# Design review: an antibody Fv against a putative Tevenvirinae cef protein

The binder covers a surface made mostly of β-strands, with a mix of hydrophobic and charged side chains, on the putative cef modifier of suppressor tRNAs from Tevenvirinae. All structures and outcomes here are computed predictions, with no laboratory measurement behind them.

Target sequence: MNRYEITLEEFEDTLFDPNLIVVQKEVPEKECHTTCVYVIENDVTIYSVDRVITSDGVTFWKEIFDV

Starting design: VH: EVQLVESGGGLVQPGGSLRLSCAASGFTFSNYAMNWVRQAPGKGLEWVGEIQNKANGYTTHYAESVKGRFTISRDDSKNSLYLQMNSLKTEDTAVYYCARFHILNLGGGDTLRLFDPWGQGTTVTVSS VL: DIVMTQTPLSLSVTPGQPASISCKSSQSLVDSNGDNLLNWVLQKPGQSPQRLIYEVTVRLSGVPDRFSGSGSGTDFTLKISRVEAEDVGVYYCMQLYDGVTFGQGTKLEIK

Folding the sequences together gives this model.
């Protein structure tokens, strides 16, 4: 399973962890706004956590990358 | 920690020469292209040139304003970047920064290209 | 050569109010992958340049979320939703599409 739903707490724990190197990308679209937080190790993303905002609400996701 | 430290700045007369150094630490220097950027007093940033990494053959490129007068080189065994400045003009007066060209892979073919880190700068004054 | 044009060149903002900086390029900055090769760099008073926003919308660790970038092609915008005293400095847009060129800079001050 490469992508699965997570909690707000898990998203924030990743974004604000001072021991992680993260890159935050905003992807605004007409009906969806995604905030991607990429965790970087050795110049590559090892996983990301995403906040997805739609008219139906806010969800959070984690994606694992093969490195 | 990833760090760049410039040195070698000073006062020189027009027509003179000066060699700047940039010492790198905290990363595998030979994997990264390196850049020089300068800033004249009270002015904006101006790219000076680049030198490619080992894998890309150490090729160099220069801004038109310095081409033929400045030479960028590197010594990967010493983790050092150099800028040889010849035939200096008063308009070359500036703070000179080195910067690492950094490529981050975000996945899905998505990449970021950035200058990170930047050094603290070294000041060159060309004056009679 | 790609010319980068910033407006305004100087901006004086009351703390807590928004700020917006425009950057226009003389040609499209979109590469073959669809990426816009436009970065924003901040130089605080007495400091070297520092990273702010990459490829229009991307922030690295330590950049507050009140900073956001938008735009594509030739027209780009940096916004600060609520200006704070620590935000003073000169903001540069920077293209990496063909060589490297900076905008003239926008000086942000607190009034």
């Amino acid at each position: 399973m490469n992508r699965y739903e997570i909690t707000l707490e898990e998203f924030e724990d990743t974004l604000f962890d001072p021991n992680l190197i993260v890159v935050q990308k905003e992807v605004p679209e007409k009906e969806c706004h995604t905030t991607c937080v990429y965790v970087i190790e050795n110049d590559v993303t090892i996983y990301s956590v995403d906040r997805v905002i739609t008219s139906d609400g806010v969800t959070f996701w984690k994606e694992i990358f093969d490195v | 920690e990833v760090q760049l430290v410039e040195s070698g700045g000073g006062l020189v007369q027009p027509g003179g020469s000066l060699r700047l150094s940039c010492a790198a630490s905290g990363f595998t220097f030979s994997n990264y292209a390196m850049n020089w950027v300068r800033q004249a007093p009270g002015k904006g940033l101006e790219w000076v040139g680049e030198i490619q990494n080992k894998a890309n053959g150490y090729t160099t490129h220069y801004a038109e304003s310095v081409k033929g007068r400045f030479t960028i080189s590197r010594d990967d065994s010493k983790n050092s970047l150099y800028l040889q400045m010849n035939s200096l003009k008063t308009e070359d007066t500036a703070v000179y920064y080195c910067a690492r060209f950094h490529i981050l892979n975000l996945g899905g073919g998505d990449t970021l290209r950035l200058f990170d880190p930047w050094g603290q700068g070294t000041t060159v004054t060309v004056s009679s | 050569d790609i010319v980068m044009t910033q407006t305004p060149l100087s901006l004086s903002v009351t703390p807590g109010q928004p700020a917006s900086i425009s950057c226009k390029s003389s040609q499209s900055l979109v590469d073959s992958n669809g990426d816009n090769l436009l970065n924003w760099v901040l130089q605080k008073p007495g400091q070297s340049p520092q990273r702010l926003i990459y490829e229009v919308t991307v922030r690295l660790s330590g950049v507050p979320d009140r900073f956001s970038g938008s735009g594509s092609g030739t027209d780009f915008t940096l916004k600060i939703s609520r200006v704070e005293a620590e935000d003073v400095g000169v903001y540069y847009c920077m293209q990496l599409y063909d060589g490297v060129t900076f905008g003239q800079g926008t000086k942000l001050e607190i009034k």

Numbering is sequential along each chain, not by an antibody scheme. In CDR-H3, heavy N105 pairs its backbone with target D43 and T45, and heavy D110 forms a salt bridge with target K25. In CDR-L2, light R59 and S61 pair with the backbone of target Q24 and V22, respectively.

## 1. Heavy L112Y + light R59E

Were the binder to take on heavy L112Y + light R59E, the predicted result would be weaker binding. In the starting design, heavy L112 rests against target V23, and light R59 forms a salt bridge with target E26. The variant cannot be placed reliably. Charge repulsion or tyrosine's bulk could be responsible.

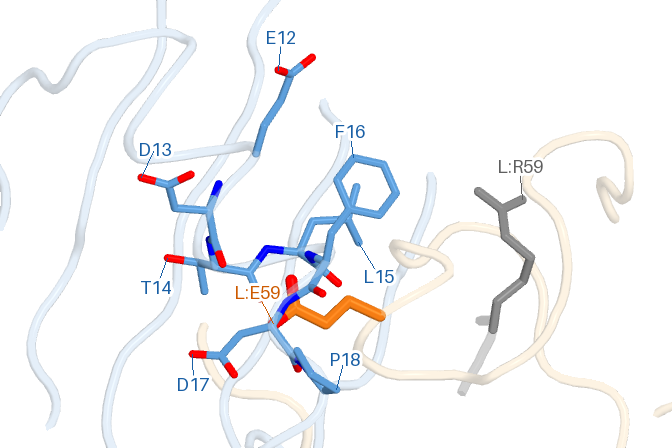
Light R59E overlaid on the earlier pose near target E12 to P18, with the old side chain gray, the new one orange and target residues blue. The close-ups each come from a single predicted structure, whose polar contacts are dashed; the discussion ignores those that don't recur across predictions.

## 2. Heavy L104H

Heavy L104H likely disfavors complex formation in the model. The leucine lies against target D43, while the histidine variant has no dependable pose. This CDR-H3 position may prefer a nonpolar side chain.

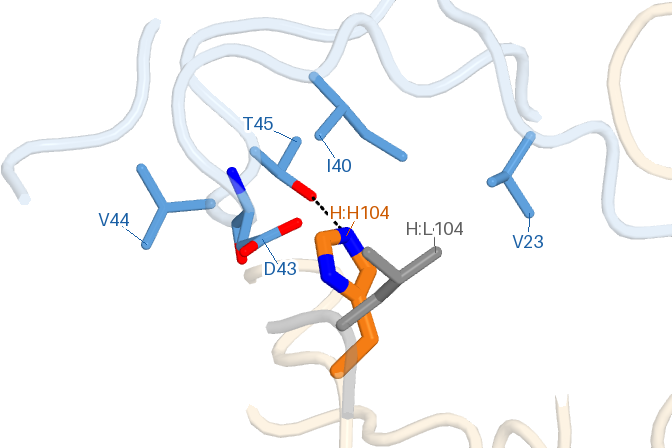
Heavy L104H with target V23, I40 and D43 to T45.

## 3. Heavy H102A

Heavy H102A probably leaves predicted binding about as tight as before. Alanine gives up the histidine's hydrogen bond to target D43 and makes no lasting contact, so that bond appears dispensable here. The starting design remains the current lead.

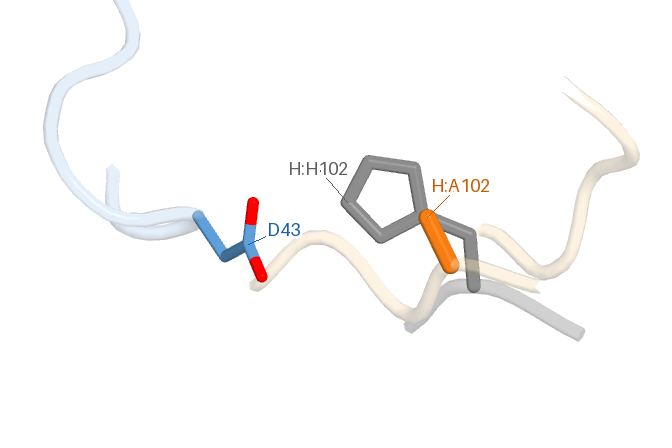
Heavy H102A beside target D43.

## 4. Heavy H102N

With heavy H102N, the expected result is essentially no change in binding. Asparagine's amide takes over the hydrogen bond to target D43, a like-for-like exchange. The current lead stays as it is.

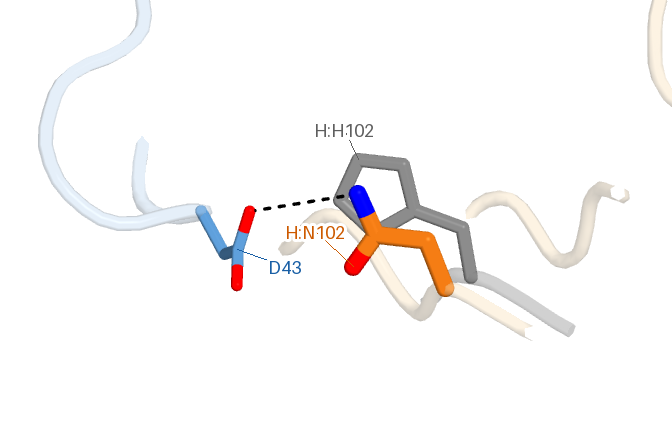
Heavy H102N beside target D43.

## 5. Light Y54L

Light Y54L is predicted to favor complex formation. Neither residue at this framework position makes a steady contact with the target, so the contacts do not explain the gain. An indirect effect on neighboring CDR-L2 is possible. This variant becomes the current lead.

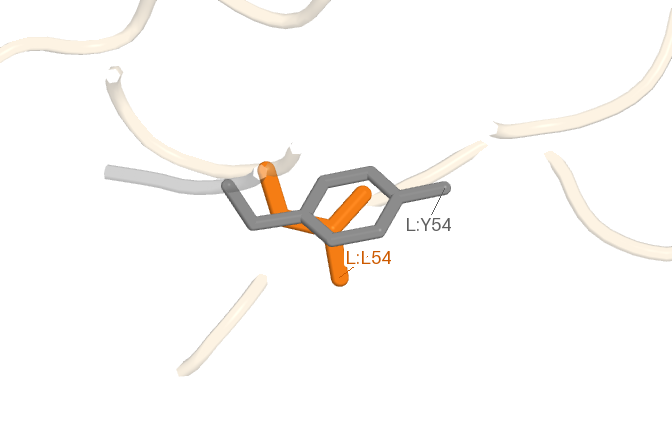
Light Y54L, with no target residue near enough to draw.

## 6. Heavy H102N

Added to light Y54L, heavy H102N probably tightens modelled binding. Both histidine and asparagine hydrogen-bond to target D43, so the contacts again offer no explanation. The same substitution is neutral in variant 4, which suggests that its value depends on the background. The current lead now carries both changes.

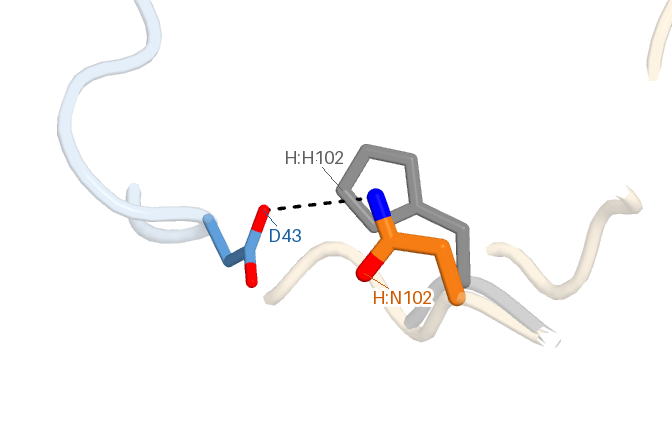
Heavy H102N next to target D43.

## 7. Heavy N102G + light R59S

Were the current lead to take on heavy N102G + light R59S, predicted binding would fall sharply. Heavy N102 hydrogen-bonds to target D43, and light R59 now engages target Q24 through both backbone and side chain. The variant's placement is uncertain, and either shortened side chain could contribute to the loss.

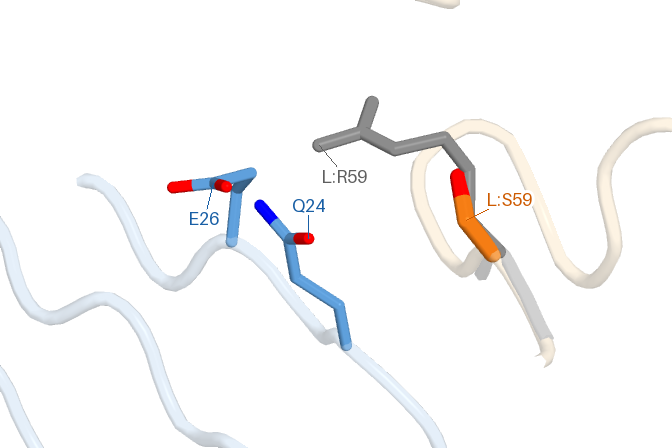
Light R59S with target Q24 and E26.

## 8. Heavy I103H + light V58E

Heavy I103H + light V58E is computed to disfavor complex formation strongly. In the current lead, heavy I103 only grazes target D43, while light V58 sits against target V23 and K25. No trustworthy pose emerges for the variant. Both substitutions make a hydrophobic position more polar, and their effects cannot be separated.

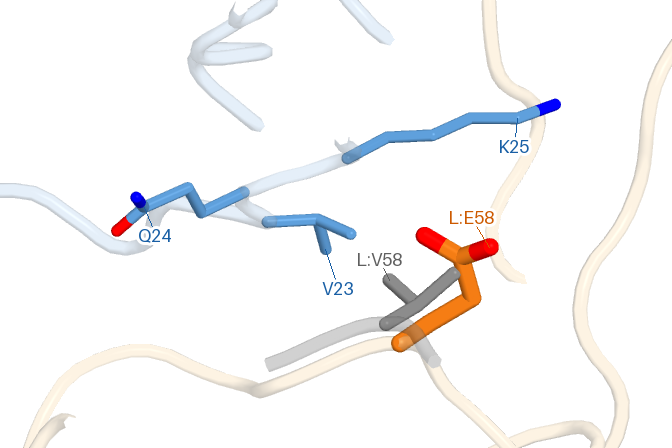
Light V58E with target V23, Q24 and K25.

## 9. Heavy L106I + light S61G

Heavy L106I + light S61G probably leaves predicted binding much weaker. Heavy L106 leans on target Y38, and light S61 hydrogen-bonds to the backbone of target L20 and V22. The model cannot settle the variant on the target. Losing the serine hydroxyl or adding β-branching in CDR-H3 might each disturb the fit.

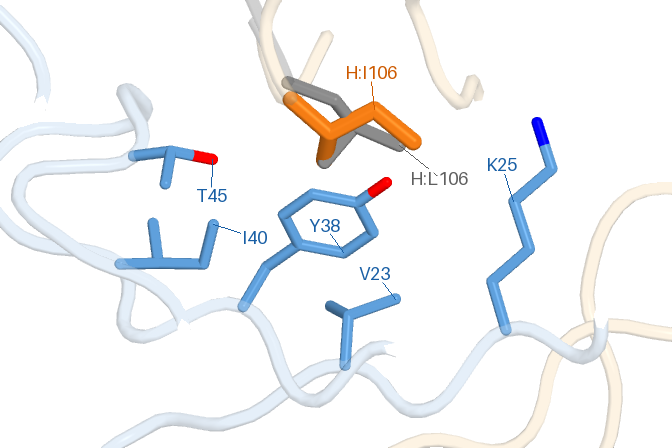
Heavy L106I among target V23, K25, Y38, I40 and T45.

## 10. Light N33D

Introducing light N33D would leave expected binding about the same. This CDR-L1 position has no persistent target contact before or after, which may be why the added charge is tolerated. The substitution is not kept.

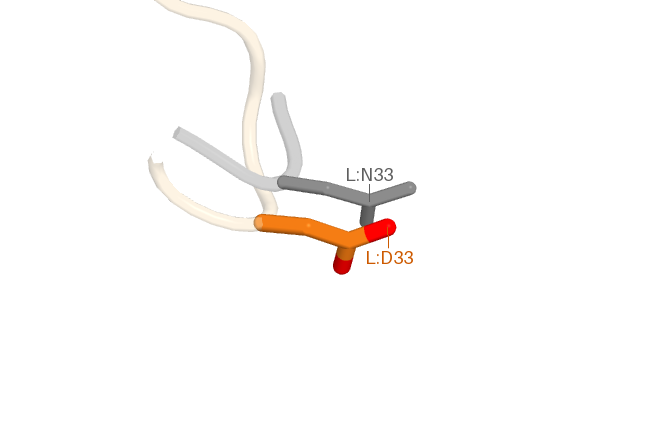
Light N33D, with no target residue within drawing range.

## 11. Heavy L104F

Heavy L104F likely leaves modelled complex formation unaffected. Phenylalanine keeps the leucine's contact with target D43 and also reaches target V23 and I40, without evident benefit. Together with variant 2, this suggests that nonpolar character matters more here than size. The current lead retains leucine.

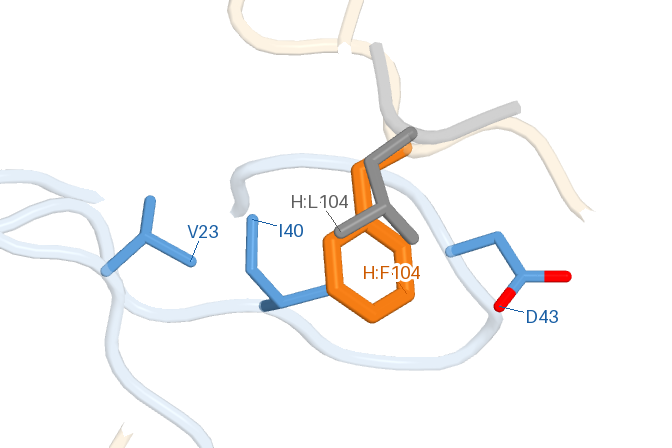
Heavy L104F with target V23, I40 and D43.

## 12. Heavy G108R + light V58S

Heavy G108R + light V58S probably makes predicted binding much tighter. Where glycine has no steady contact, heavy R108 forms salt bridges with target D50 and E63, hydrogen-bonds to target S48 and lies against target Y38 and F65. Arginine's long chain and positive tip suit this aromatic and acidic patch, although the like charge of target R3 is close.

Light S58 only brushes target V23, Q24 and K25, giving up the valine's packing. A backbone hydrogen bond to target T45 also shifts from heavy N105 to heavy L106. The contacts point toward the arginine, but this variant does not isolate it. Both substitutions enter the current lead.

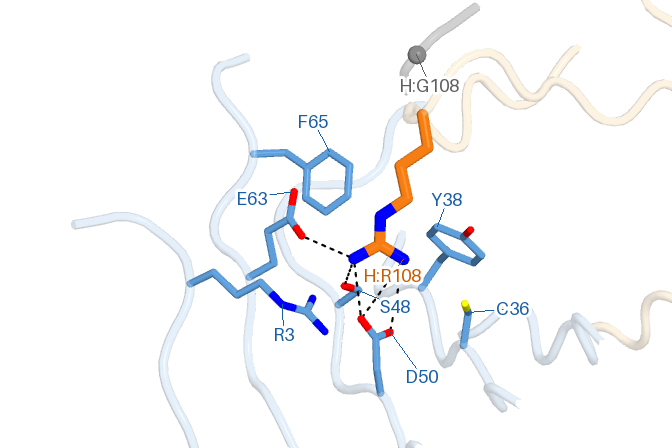
Heavy G108R among target R3, Y38, S48, D50, E63 and F65.

## 13. Heavy L106T + light R59H

Were the binder to adopt heavy L106T + light R59H, the computed result would be a large loss of binding. Threonine keeps the contacts with target Y38 and T45 but loses the leucine's reach to target V23. Histidine preserves the backbone pairing with target Q24 but drops the side-chain hydrogen bond. Either loss may matter, and heavy N105 regaining its bond to target T45 does not compensate.

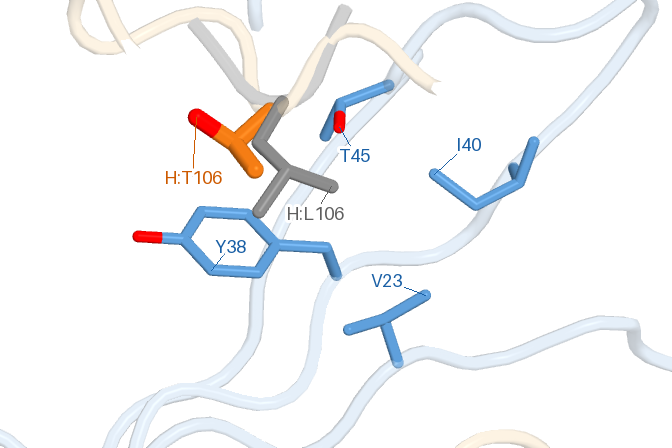
Heavy L106T with target V23, Y38, I40 and T45.

## 14. Heavy R108W

Heavy R108W is expected to disfavor complex formation. Tryptophan touches target F65 and hydrogen-bonds to target E63, but the arginine's salt bridges and its contacts with target Y38 and S48 disappear. Heavy D110 also loses its salt bridge with target K25, and the bond to target T45 moves back from heavy L106 to N105. This patch seems to reward positive charge over aromatic bulk.

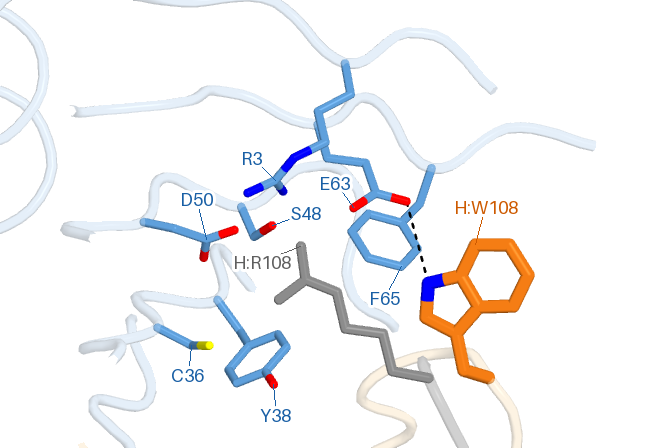
Heavy R108W among target Y38, S48, D50, E63 and F65.

## 15. Heavy N102G

Heavy N102G alone probably leaves modelled binding far weaker. The hydrogen bond to target D43 goes, as do heavy Y32's packing and heavy N105's backbone pairing with that residue. Heavy N105 also leaves target V44, while heavy D110 picks up target Y38. Since alanine is tolerated without the hydrogen bond in variant 3, glycine's flexibility may be the cause, though the backgrounds differ.

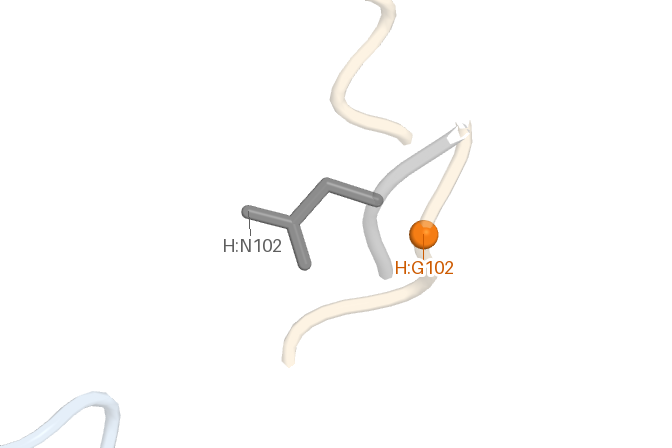
Heavy N102G, with the old binder overlaid on the new pose and no target residue close enough to draw.

## 16. Heavy G107Y

With heavy G107Y, the predicted result is a steep loss of binding. Glycine lightly contacts target T45 and F65. Tyrosine settles against F65 and heavy N105 regains its bond to target T45, but heavy R108 loses target Y38 and S48 and moves away from target R3. The added bulk plausibly displaces the neighboring arginine, and the substitution is not kept.

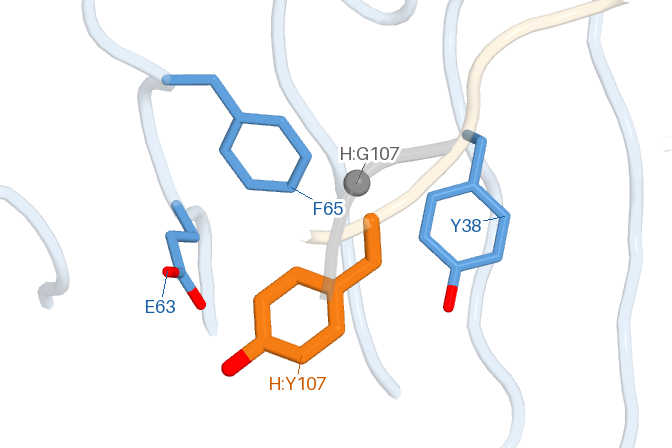
Heavy G107Y with target Y38, E63 and F65.

## The final design

The best design is variant 12, which carries heavy H102N + G108R and light Y54L + V58S. It is predicted to bind far better than the starting design, and its interface is modelled with confidence.

Final sequence: VH: EVQLVESGGGLVQPGGSLRLSCAASGFTFSNYAMNWVRQAPGKGLEWVGEIQNKANGYTTHYAESVKGRFTISRDDSKNSLYLQMNSLKTEDTAVYYCARFNILNLGRGDTLRLFDPWGQGTTVTVSS VL: DIVMTQTPLSLSVTPGQPASISCKSSQSLVDSNGDNLLNWVLQKPGQSPQRLILEVTSRLSGVPDRFSGSGSGTDFTLKISRVEAEDVGVYYCMQLYDGVTFGQGTKLEIK

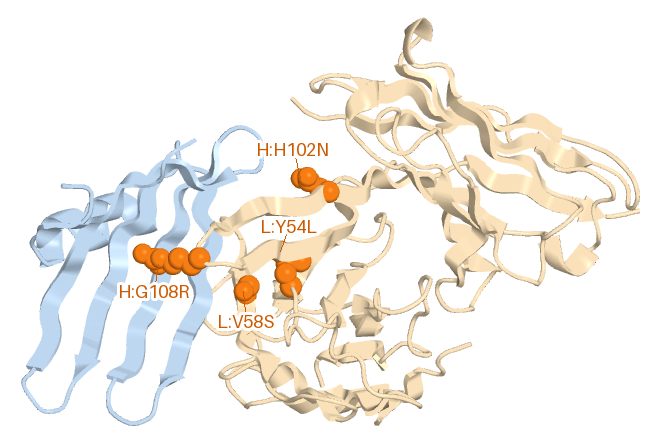
The final complex, with the target pale blue, the binder pale orange and side chains that differ from the start as orange spheres.

## What this target wants from a binder

The predictions favor backbone pairing from both chains: heavy N105 with target D43 and T45, and light R59 and S61 with target Q24 and V22. Around it, they favor arginine at heavy 108 facing target D50 and E63, and asparagine at heavy 102 joining heavy Y32 at target D43. Heavy 104 accepts nonpolar leucine or phenylalanine, and leucine at light 54 helps without steady target contact.

The best model also keeps heavy L106 on target V23 and Y38, heavy L112 on target V23, and heavy D110 paired with target K25, though none is tested alone.

The predictions argue against glycine at heavy 102, histidine at heavy 104, tyrosine in place of heavy G107 and tryptophan in place of heavy R108. Every variant that alters heavy L106, heavy L112, light R59 or light S61 also fares worse, but always with a second substitution, so keeping those residues is prudent even though their individual importance is unresolved.